Substitutions in a minibinder against ribosomal protein uL24

The target is uL24, a protein of the large subunit of the bacterial ribosome. The site in question spans loops, strands and a short helical stretch, mixing arginine and lysine with nonpolar side chains.

Target sequence: MARVTRLKKGDTVVVVSGAERTSKKNRGHILKIDLAAGRAIVQGLNFAKKHQRQKKQDVQGGIIQIEAPIRISNLMLVCPKCGEPSRVGVRRVDGKRMRVCKKCDAEFV

Starting binder, 69 residues: GPDYRELLKQAVIEVKELIKKSEDEDDRELLQKLLDALKKVLKNKNASEETLKMTYETAVDIIEDIKAP

Modelled complex:
């Protein structure tokens, strides 16, 4: 289970609860974080149908699919070093706050 | 239960102080984003109790992470 303070745009995450947990694709990178709502938009996950109005004569309007927000409590970071879903700690290294994988102890931004 | 609006107002004050004290540019950026979110929620007089609680819990988590040695 991830905390909003320890995820960033671009992180690879995996869905660990909810309907997407068992799908073929349950990993993606974070496109956007909504701090107040505690939600994130993850590329390729949680598609919802949206009706898009035609914007140009040669661009057809209709129903498109776009990623809907996912609760951050349903996500877990995939560590960039060991590749495992893990909980994330923090540690100050040389005056800079670094994230720490709880499984392999790797430090990263 | 708790008065989340008062707690959020107190969080605004603390976040502003942490921005002044923080020497880490990444910390200041995160704190500024938090400050903006806090102010936006406080301006919304119709925000639900769930929204107020979740925003406050997020603020506490960030403040604690920034203050940790």
């Amino acid at each position: 289970m991830a905390r909003v303070t320890r995820l960033k745009k671009g992180d690879t995450v995996v869905v660990v609860s909810g309907a997407e947990r068992t799908s073929k694709k349950n990993r993606g990178h974070i496109l956007k974080i909504d701090l107040a709502a505690g939600r994130a938009i993850v590329q390729g996950l949680n598609f919802a149908k949206k009706h898009q109005r035609q914007k140009k004569q040669d661009v057809q309007g209709g129903i498109i699919q776009i990623e809907a927000p996912i609760r951050i409590s349903n996500l877990m970071l995939v560590c960039p070093k060991c590749g495992e879903p893990s909980r994330v700690g923090v540690r100050r290294v040389d005056g800079k706050r670094m994230r720490v994988c709880k499984k392999c102890d790797a430090e990263f931004v | 239960g708790p008065d989340y609006r008062e707690l959020l107002k107190q969080a605004v004050i603390e976040v502003k102080e942490l921005i002044k004290k923080s020497e880490d540019e990444d910390d200041r950026e995160l704190l500024q984003k938090l400050l903006d979110a806090l102010k936006k929620v406080l301006k919304n007089k119709n925000a639900s109790e769930e929204t107020l609680k979740m925003t406050y819990e997020t603020a506490v988590d960030i403040i604690e992470d920034i203050k940790a040695p």

All structures and effects described here come from computation, not from experiment. Each step alters the template, meaning the best design so far, and is compared with it. Substitutions carry forward only when a variant becomes the new template. Substituted residues always belong to the binder, and target residues are identified as such.

What happens on changing Val15 to Thr, Asp24 to Glu and Thr51 to Gln? The variant ranks far higher and becomes the template. In a loop, Asp24 hydrogen-bonds to the backbone of target Arg97, whereas the longer Glu24 rests against target Gly95. Gln51 in helix 3 gains a faint contact with target Ala36, and position 15 in helix 1 has no lasting contact either way. No single substitution can be credited.

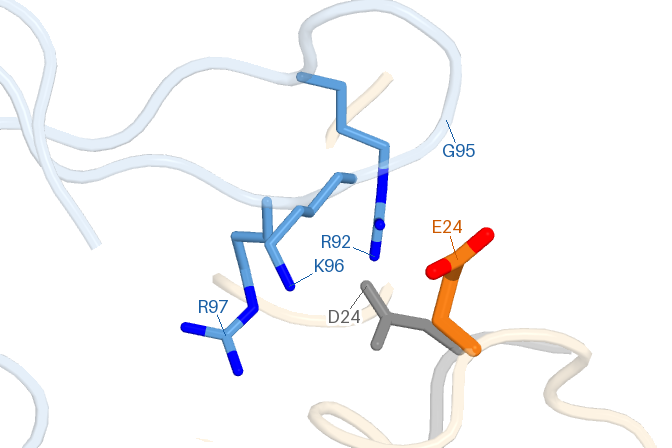
Asp24 to Glu, with the old side chain gray, the new one orange, and target Arg92, Gly95, Lys96 and Arg97 blue. Here and below, any dashes link polar atoms that lie close in one sampled model; the text counts only contacts that most of the models share.

How does Ile13 to Val fare? It is predicted to be neutral, and the template stays. Neither side chain at this helix 1 position holds a contact with the target, which probably explains why trimming it matters little.

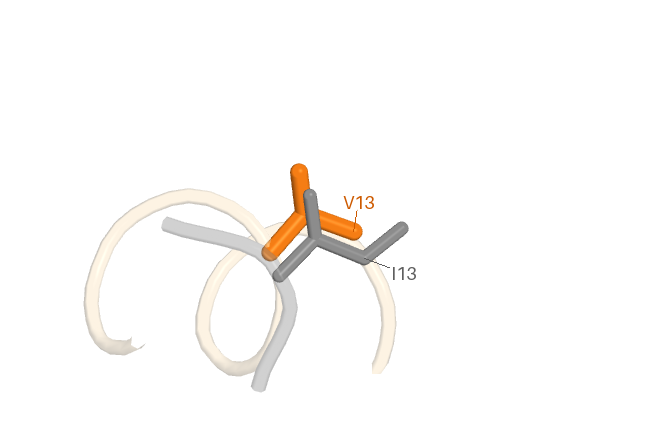
Ile13 to Val, with no target residue near enough to show.

What does Leu34 to Phe do? Predicted affinity decreases sharply. Leu34 in helix 2 only grazes target Leu35, while Phe packs against it. Some contacts appear elsewhere, but binder Asp26 and Asp27 lose their salt bridges to target Lys96 and Arg97, respectively. The bulkier ring may shift the binder away from these partners.

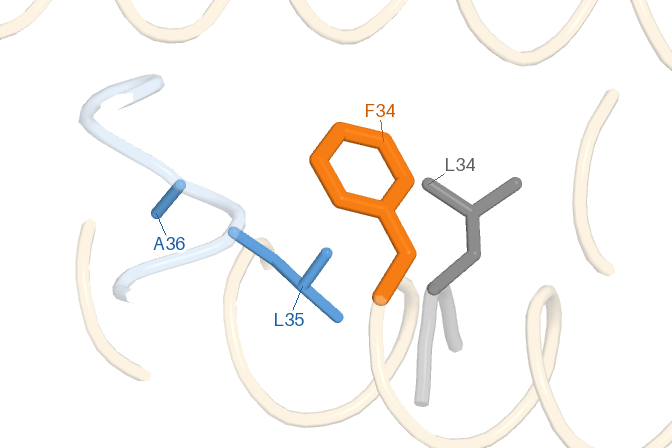
Leu34 to Phe beside target Leu35 and Ala36.

What follows from Glu24 to Tyr, Asp26 to Glu and Leu30 to His? This step ranks far lower. In the template, Glu24 lies against target Gly95, Asp26 pairs with target Lys96, and Leu30 brushes target Arg97. The variant cannot be placed reliably on the target, so its new contacts are unknown.

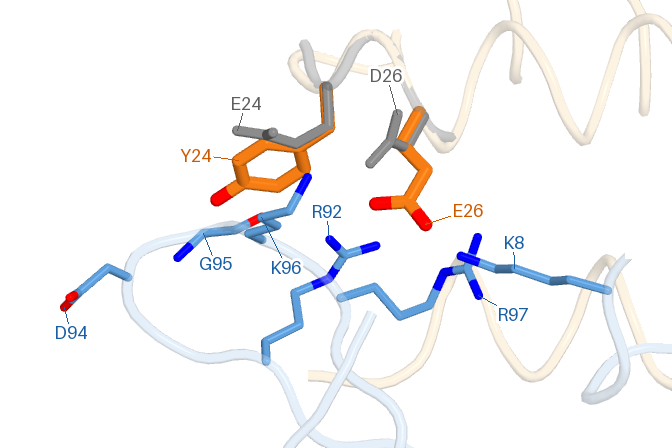
Asp26 to Glu and Glu24 to Tyr, overlaid on the template's pose near target Arg92, Gly95, Lys96 and Arg97.

How do Lys33 to Glu, Ala37 to Leu and Ile66 to Gln fare together? They are predicted to be strongly deleterious. Lys33 skims target Leu35, Ala37 fits against target Ala36, and Ile66 makes a backbone hydrogen bond to target Arg92. Leucine might crowd the space that alanine fills, but the variant has no dependable pose to confirm this.

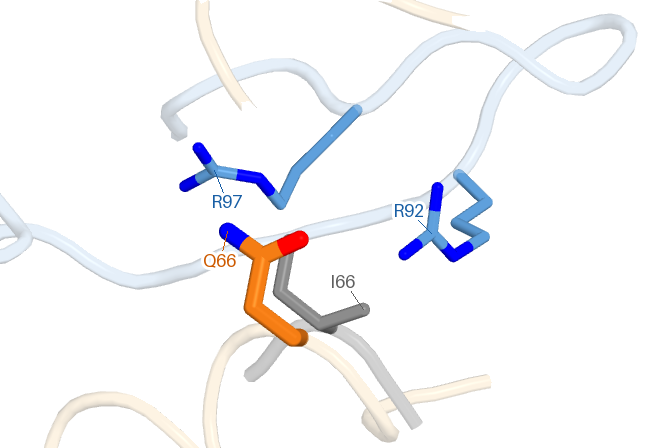
Ile66 to Gln near target Arg92 and Arg97.

What is the effect of Asp65 to Asn? The design ranks far lower. Asp65 in helix 3 forms a salt bridge with target Arg6, hydrogen-bonds to target Thr5 and lies against target Val90. With Asn, no convincing binding arrangement emerges. Because the amide is similar in size but uncharged, the lost negative charge is the likely cause.

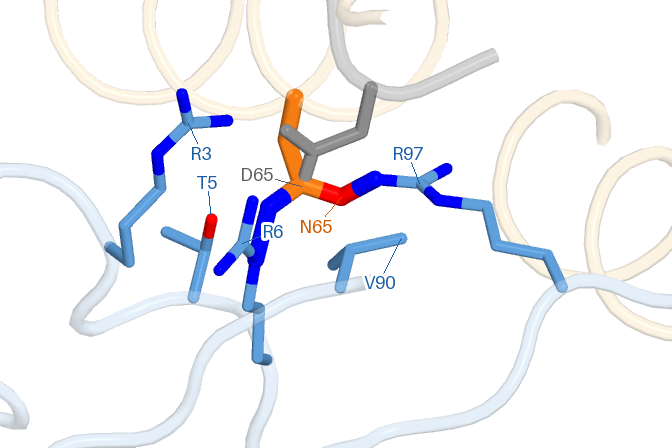
Asp65 to Asn among target Thr5, Arg6 and Val90.

What about Glu24 to Ile and Glu50 to Gly together with Asp65 to Asn? The combination is predicted to be very harmful. It replaces the acids next to target Gly95, Arg71 and Arg6, and the binder's placement becomes uncertain. Since Asn65 alone causes a large drop, little can be concluded about the other two.

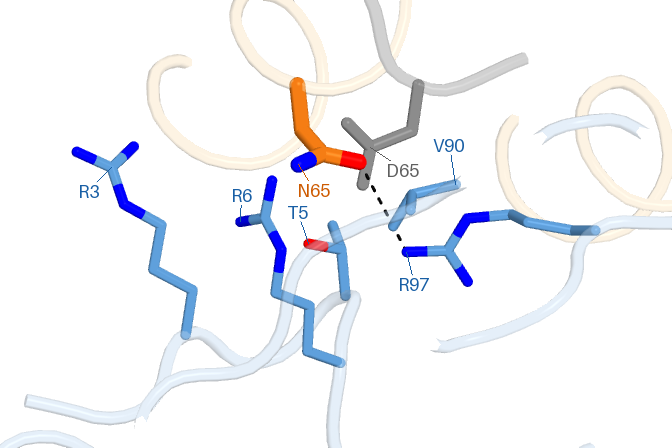
Asp65 to Asn with target Arg3, Thr5, Arg6, Val90 and Arg97.

How does the design respond to Asp61 to Glu, Asp65 to Asn and Ile66 to Leu? Predicted affinity decreases greatly. Asp61 lightly touches target Arg3 and Thr5, and Ile66 meets target Arg92 through a backbone hydrogen bond. Both replacements are conservative, and Asn65 could by itself account for the lack of a reliable pose.

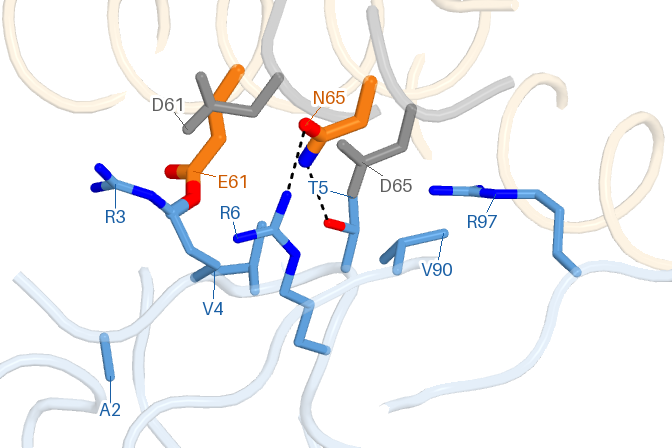
Asp65 to Asn and Asp61 to Glu near target Arg3, Thr5, Arg6 and Val90.

What does Asp65 to Trp do? It ranks far lower. The large, uncharged ring cannot reproduce the salt bridge to target Arg6, and the modelled complex is too uncertain to show new contacts. This fits a need for charge here, although bulk may also contribute.

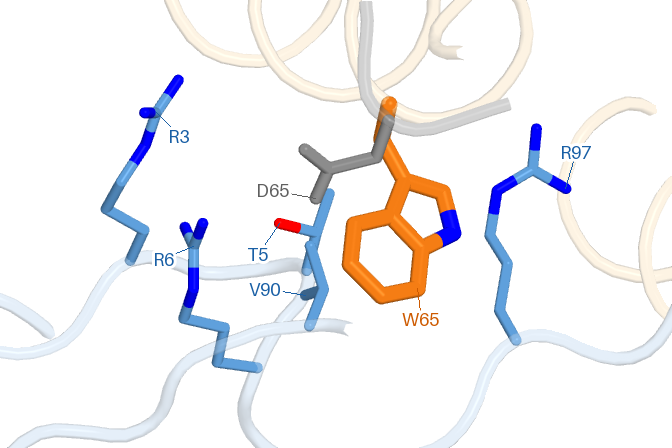
Asp65 to Trp beside target Thr5, Arg6 and Val90.

What comes of Asp61 to Glu, Glu64 to Tyr and Pro69 to Ala? The step is predicted to be highly deleterious. The original residues make only glancing contacts: Asp61 with target Arg3 and Thr5, Glu64 with target Arg3, and Pro69 with target Arg92. The variant has no trustworthy pose, and such light contacts do not explain the loss.

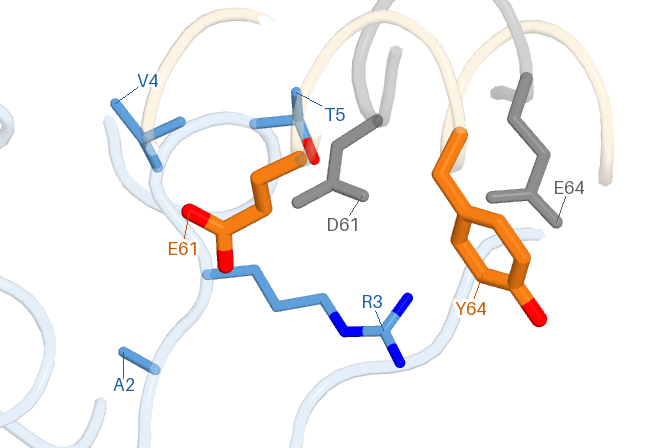
Asp61 to Glu and Glu64 to Tyr near target Ala2, Arg3, Val4 and Thr5.

How does Ala68 to Ile fare? It is predicted to be beneficial and enters the template. Ala68, in the terminal loop, hardly reaches target Arg92. Ile68 makes a backbone hydrogen bond to that residue and packs against target Val90, plausibly a good nonpolar match. Binder Val41 and Met54 also gain contacts with target Ala36 and Gly38, respectively.

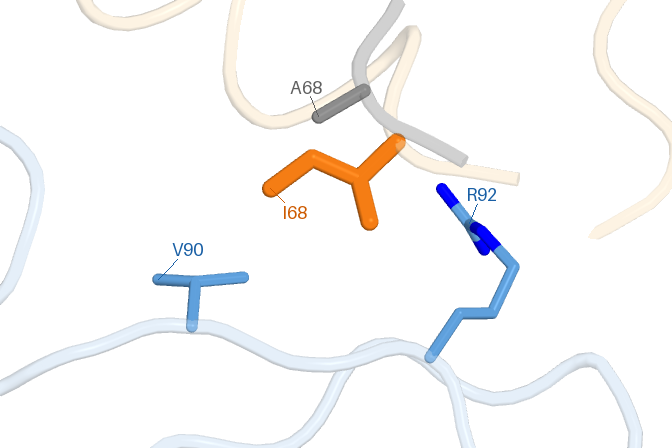
Ala68 to Ile beside target Val90 and Arg92.

What happens with Ile68 to Arg? The variant ranks lower. The backbone hydrogen bond to target Arg92 survives, but packing against target Val90 disappears and a positive charge now sits near target Arg6. Lost nonpolar contact and repulsion probably both count against it.

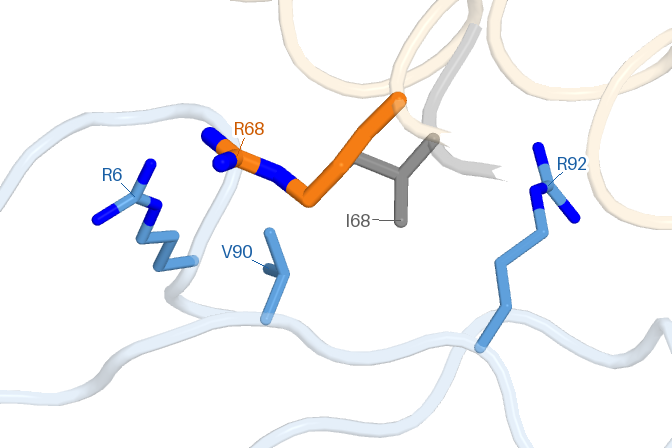
Ile68 to Arg with target Arg6, Val90 and Arg92.

What is the effect of Asp26 to Glu, Ile62 to Leu and Asp65 to Leu? Predicted affinity decreases steeply. In the template, Asp26 pairs with target Lys96, Ile62 rests on target Thr5, and Asp65 pairs with target Arg6. The new contacts cannot be modelled reliably, but earlier steps make the loss of Asp65 the main suspect.

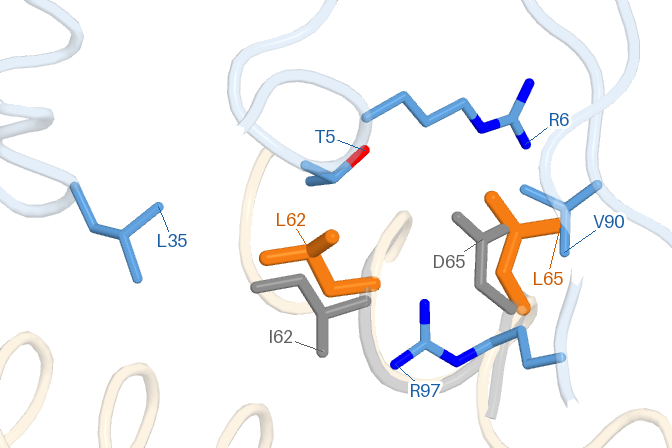
Asp65 to Leu and Ile62 to Leu, overlaid on the template's pose near target Thr5, Arg6 and Val90.

What does Ile68 to Gln do? It is predicted to be very harmful. Gln keeps the backbone hydrogen bond to target Arg92 and trades packing on target Val90 for a hydrogen bond to that residue's backbone. A polar bond seems a poor replacement for nonpolar contact here, though the contacts do not explain why Gln fares worse than Arg.

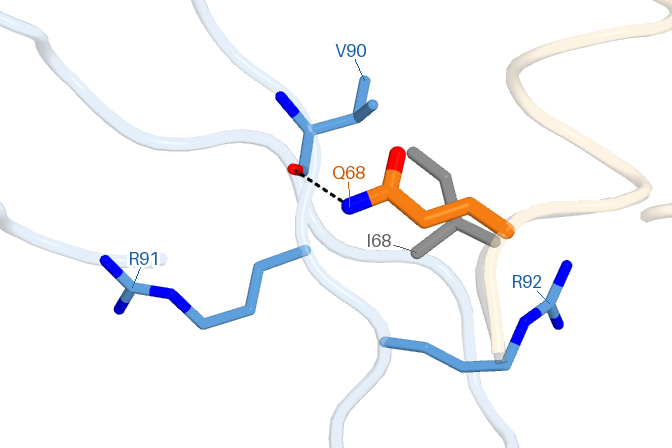
Ile68 to Gln beside target Val90, Arg91 and Arg92.

How does the design respond to Lys33 to Asp? It ranks higher and becomes the template. Both side chains merely brush target Leu35, and binder Val41 and Met54 lose their contacts with target Ala36 and Gly38, so the contacts do not explain the gain. A more negative binder may suit this basic target. Glu33 came with two other substitutions and so does not test that idea.

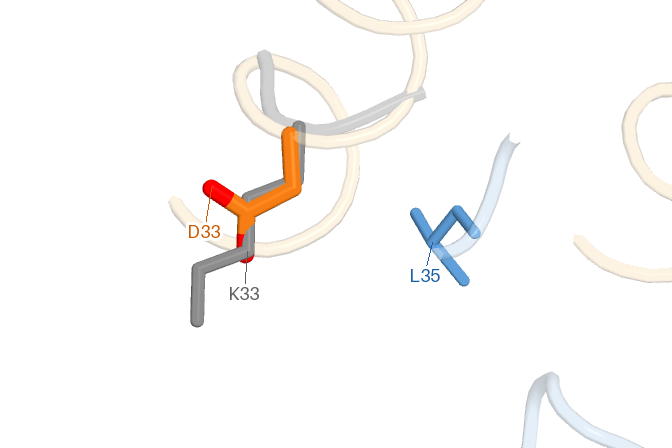
Lys33 to Asp near target Leu35.

What follows from Asp26 to Ala, Asp27 to Asn and Met54 to Ile? The variant ranks far lower. It removes the charges that pair with target Lys96, Arg92 and Arg97, and reshapes the side chain lying on target Ala37. No credible pose remains. The lost salt bridges are a likely cause, though none of these substitutions is tested alone.

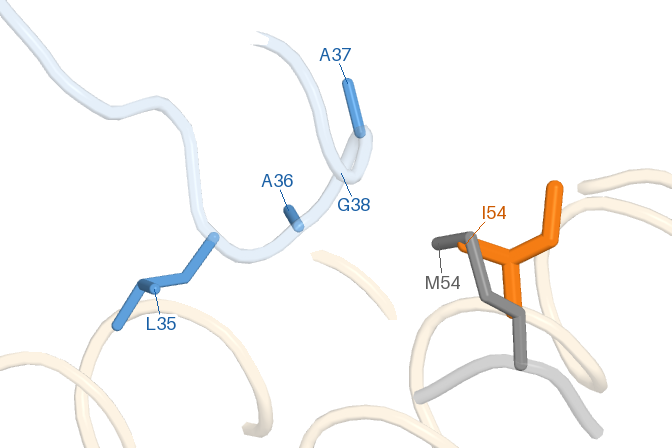
Met54 to Ile near target Leu35, Ala36, Ala37 and Gly38.

What comes of Thr55 to Leu, Tyr56 to His and Thr58 to Ile? Predicted affinity increases, and all three helix 3 substitutions join the template. Thr58 packs against target Val4, while Ile58 also covers target Thr5. Leu55 extends a light contact with target Ala36 to target Leu35, and position 56 has no lasting contact before or after. Binder Ala37, Val41 and Gln51 also gain contacts with the target helix. Broader nonpolar packing may be responsible, but the credit belongs to the group.

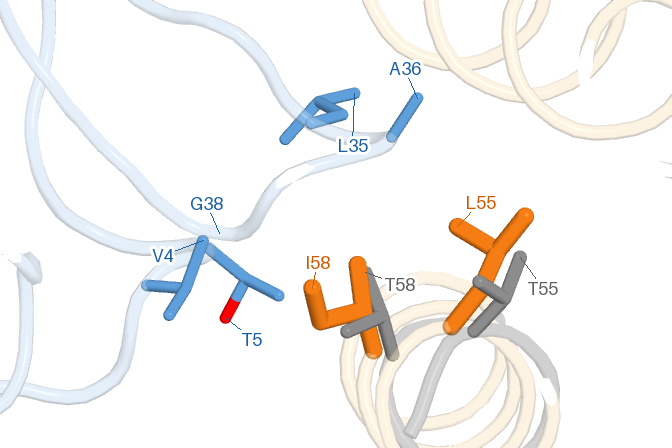
Thr58 to Ile and Thr55 to Leu with target Val4, Thr5, Leu35 and Ala36.

How does Glu24 to Asp fare? It is predicted to be harmless but no better, so the template stays. In this template Glu24 both packs against target Lys96 and forms a salt bridge with it. The shorter Asp keeps the salt bridge, suggesting that either acid serves.

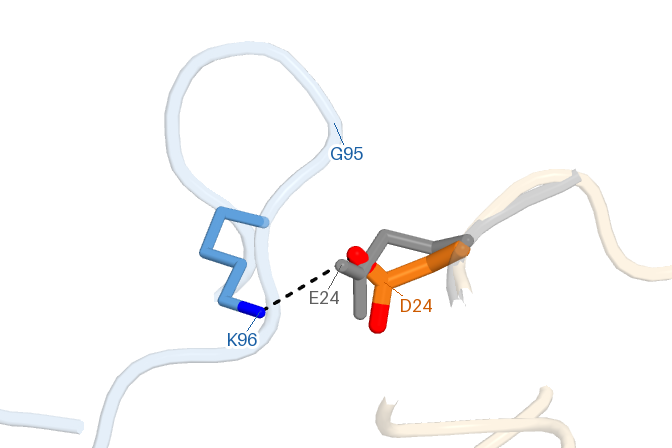
Glu24 to Asp beside target Gly95 and Lys96.

The best design overall carries Thr15, Glu24, Asp33, Gln51, Leu55, His56, Ile58 and Ile68. It ranks far higher than the start, and its interface is predicted with confidence.

Final sequence: GPDYRELLKQAVIETKELIKKSEEEDDRELLQDLLDALKKVLKNKNASEEQLKMLHEIAVDIIEDIKIP

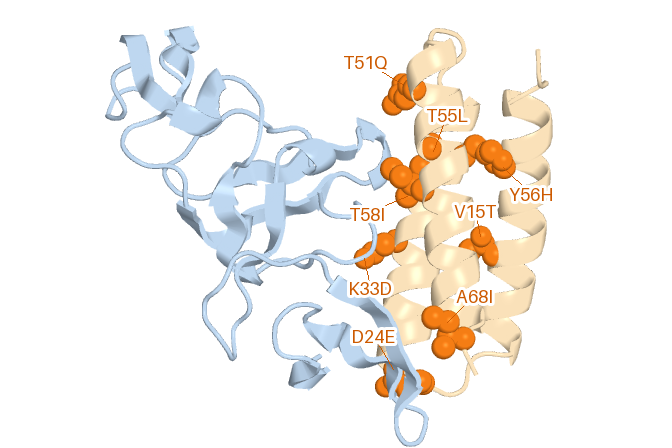
The final complex, with the target pale blue, the binder pale orange and side chains that differ from the start as orange spheres.

The predictions favor a binder that meets this target's basic residues with acids. Binder Asp65, paired with target Arg6, has the clearest support, since every variant lacking it ranks far lower. Binder Glu24 and Asp26 pair with target Lys96, Asp27 with target Arg92 and Arg97, Glu50 with target Arg71, and Asp61 with target Arg3. Asp is also preferred to Lys at binder position 33.

Alongside these charges, the predictions favor mostly nonpolar packing: binder Ile68 on target Val90, Ile58 and Ile62 along target Val4 and Thr5, and binder Ala37, Val41 and Met54 against target Leu35 through Gly38. Binder positions 66 and 68 add backbone hydrogen bonds to target Arg92. The changes they disfavor are removing the charge at binder position 65, placing Arg or Gln at 68, putting Phe at 34 and, less certainly, neutralizing the acids at 26 and 27.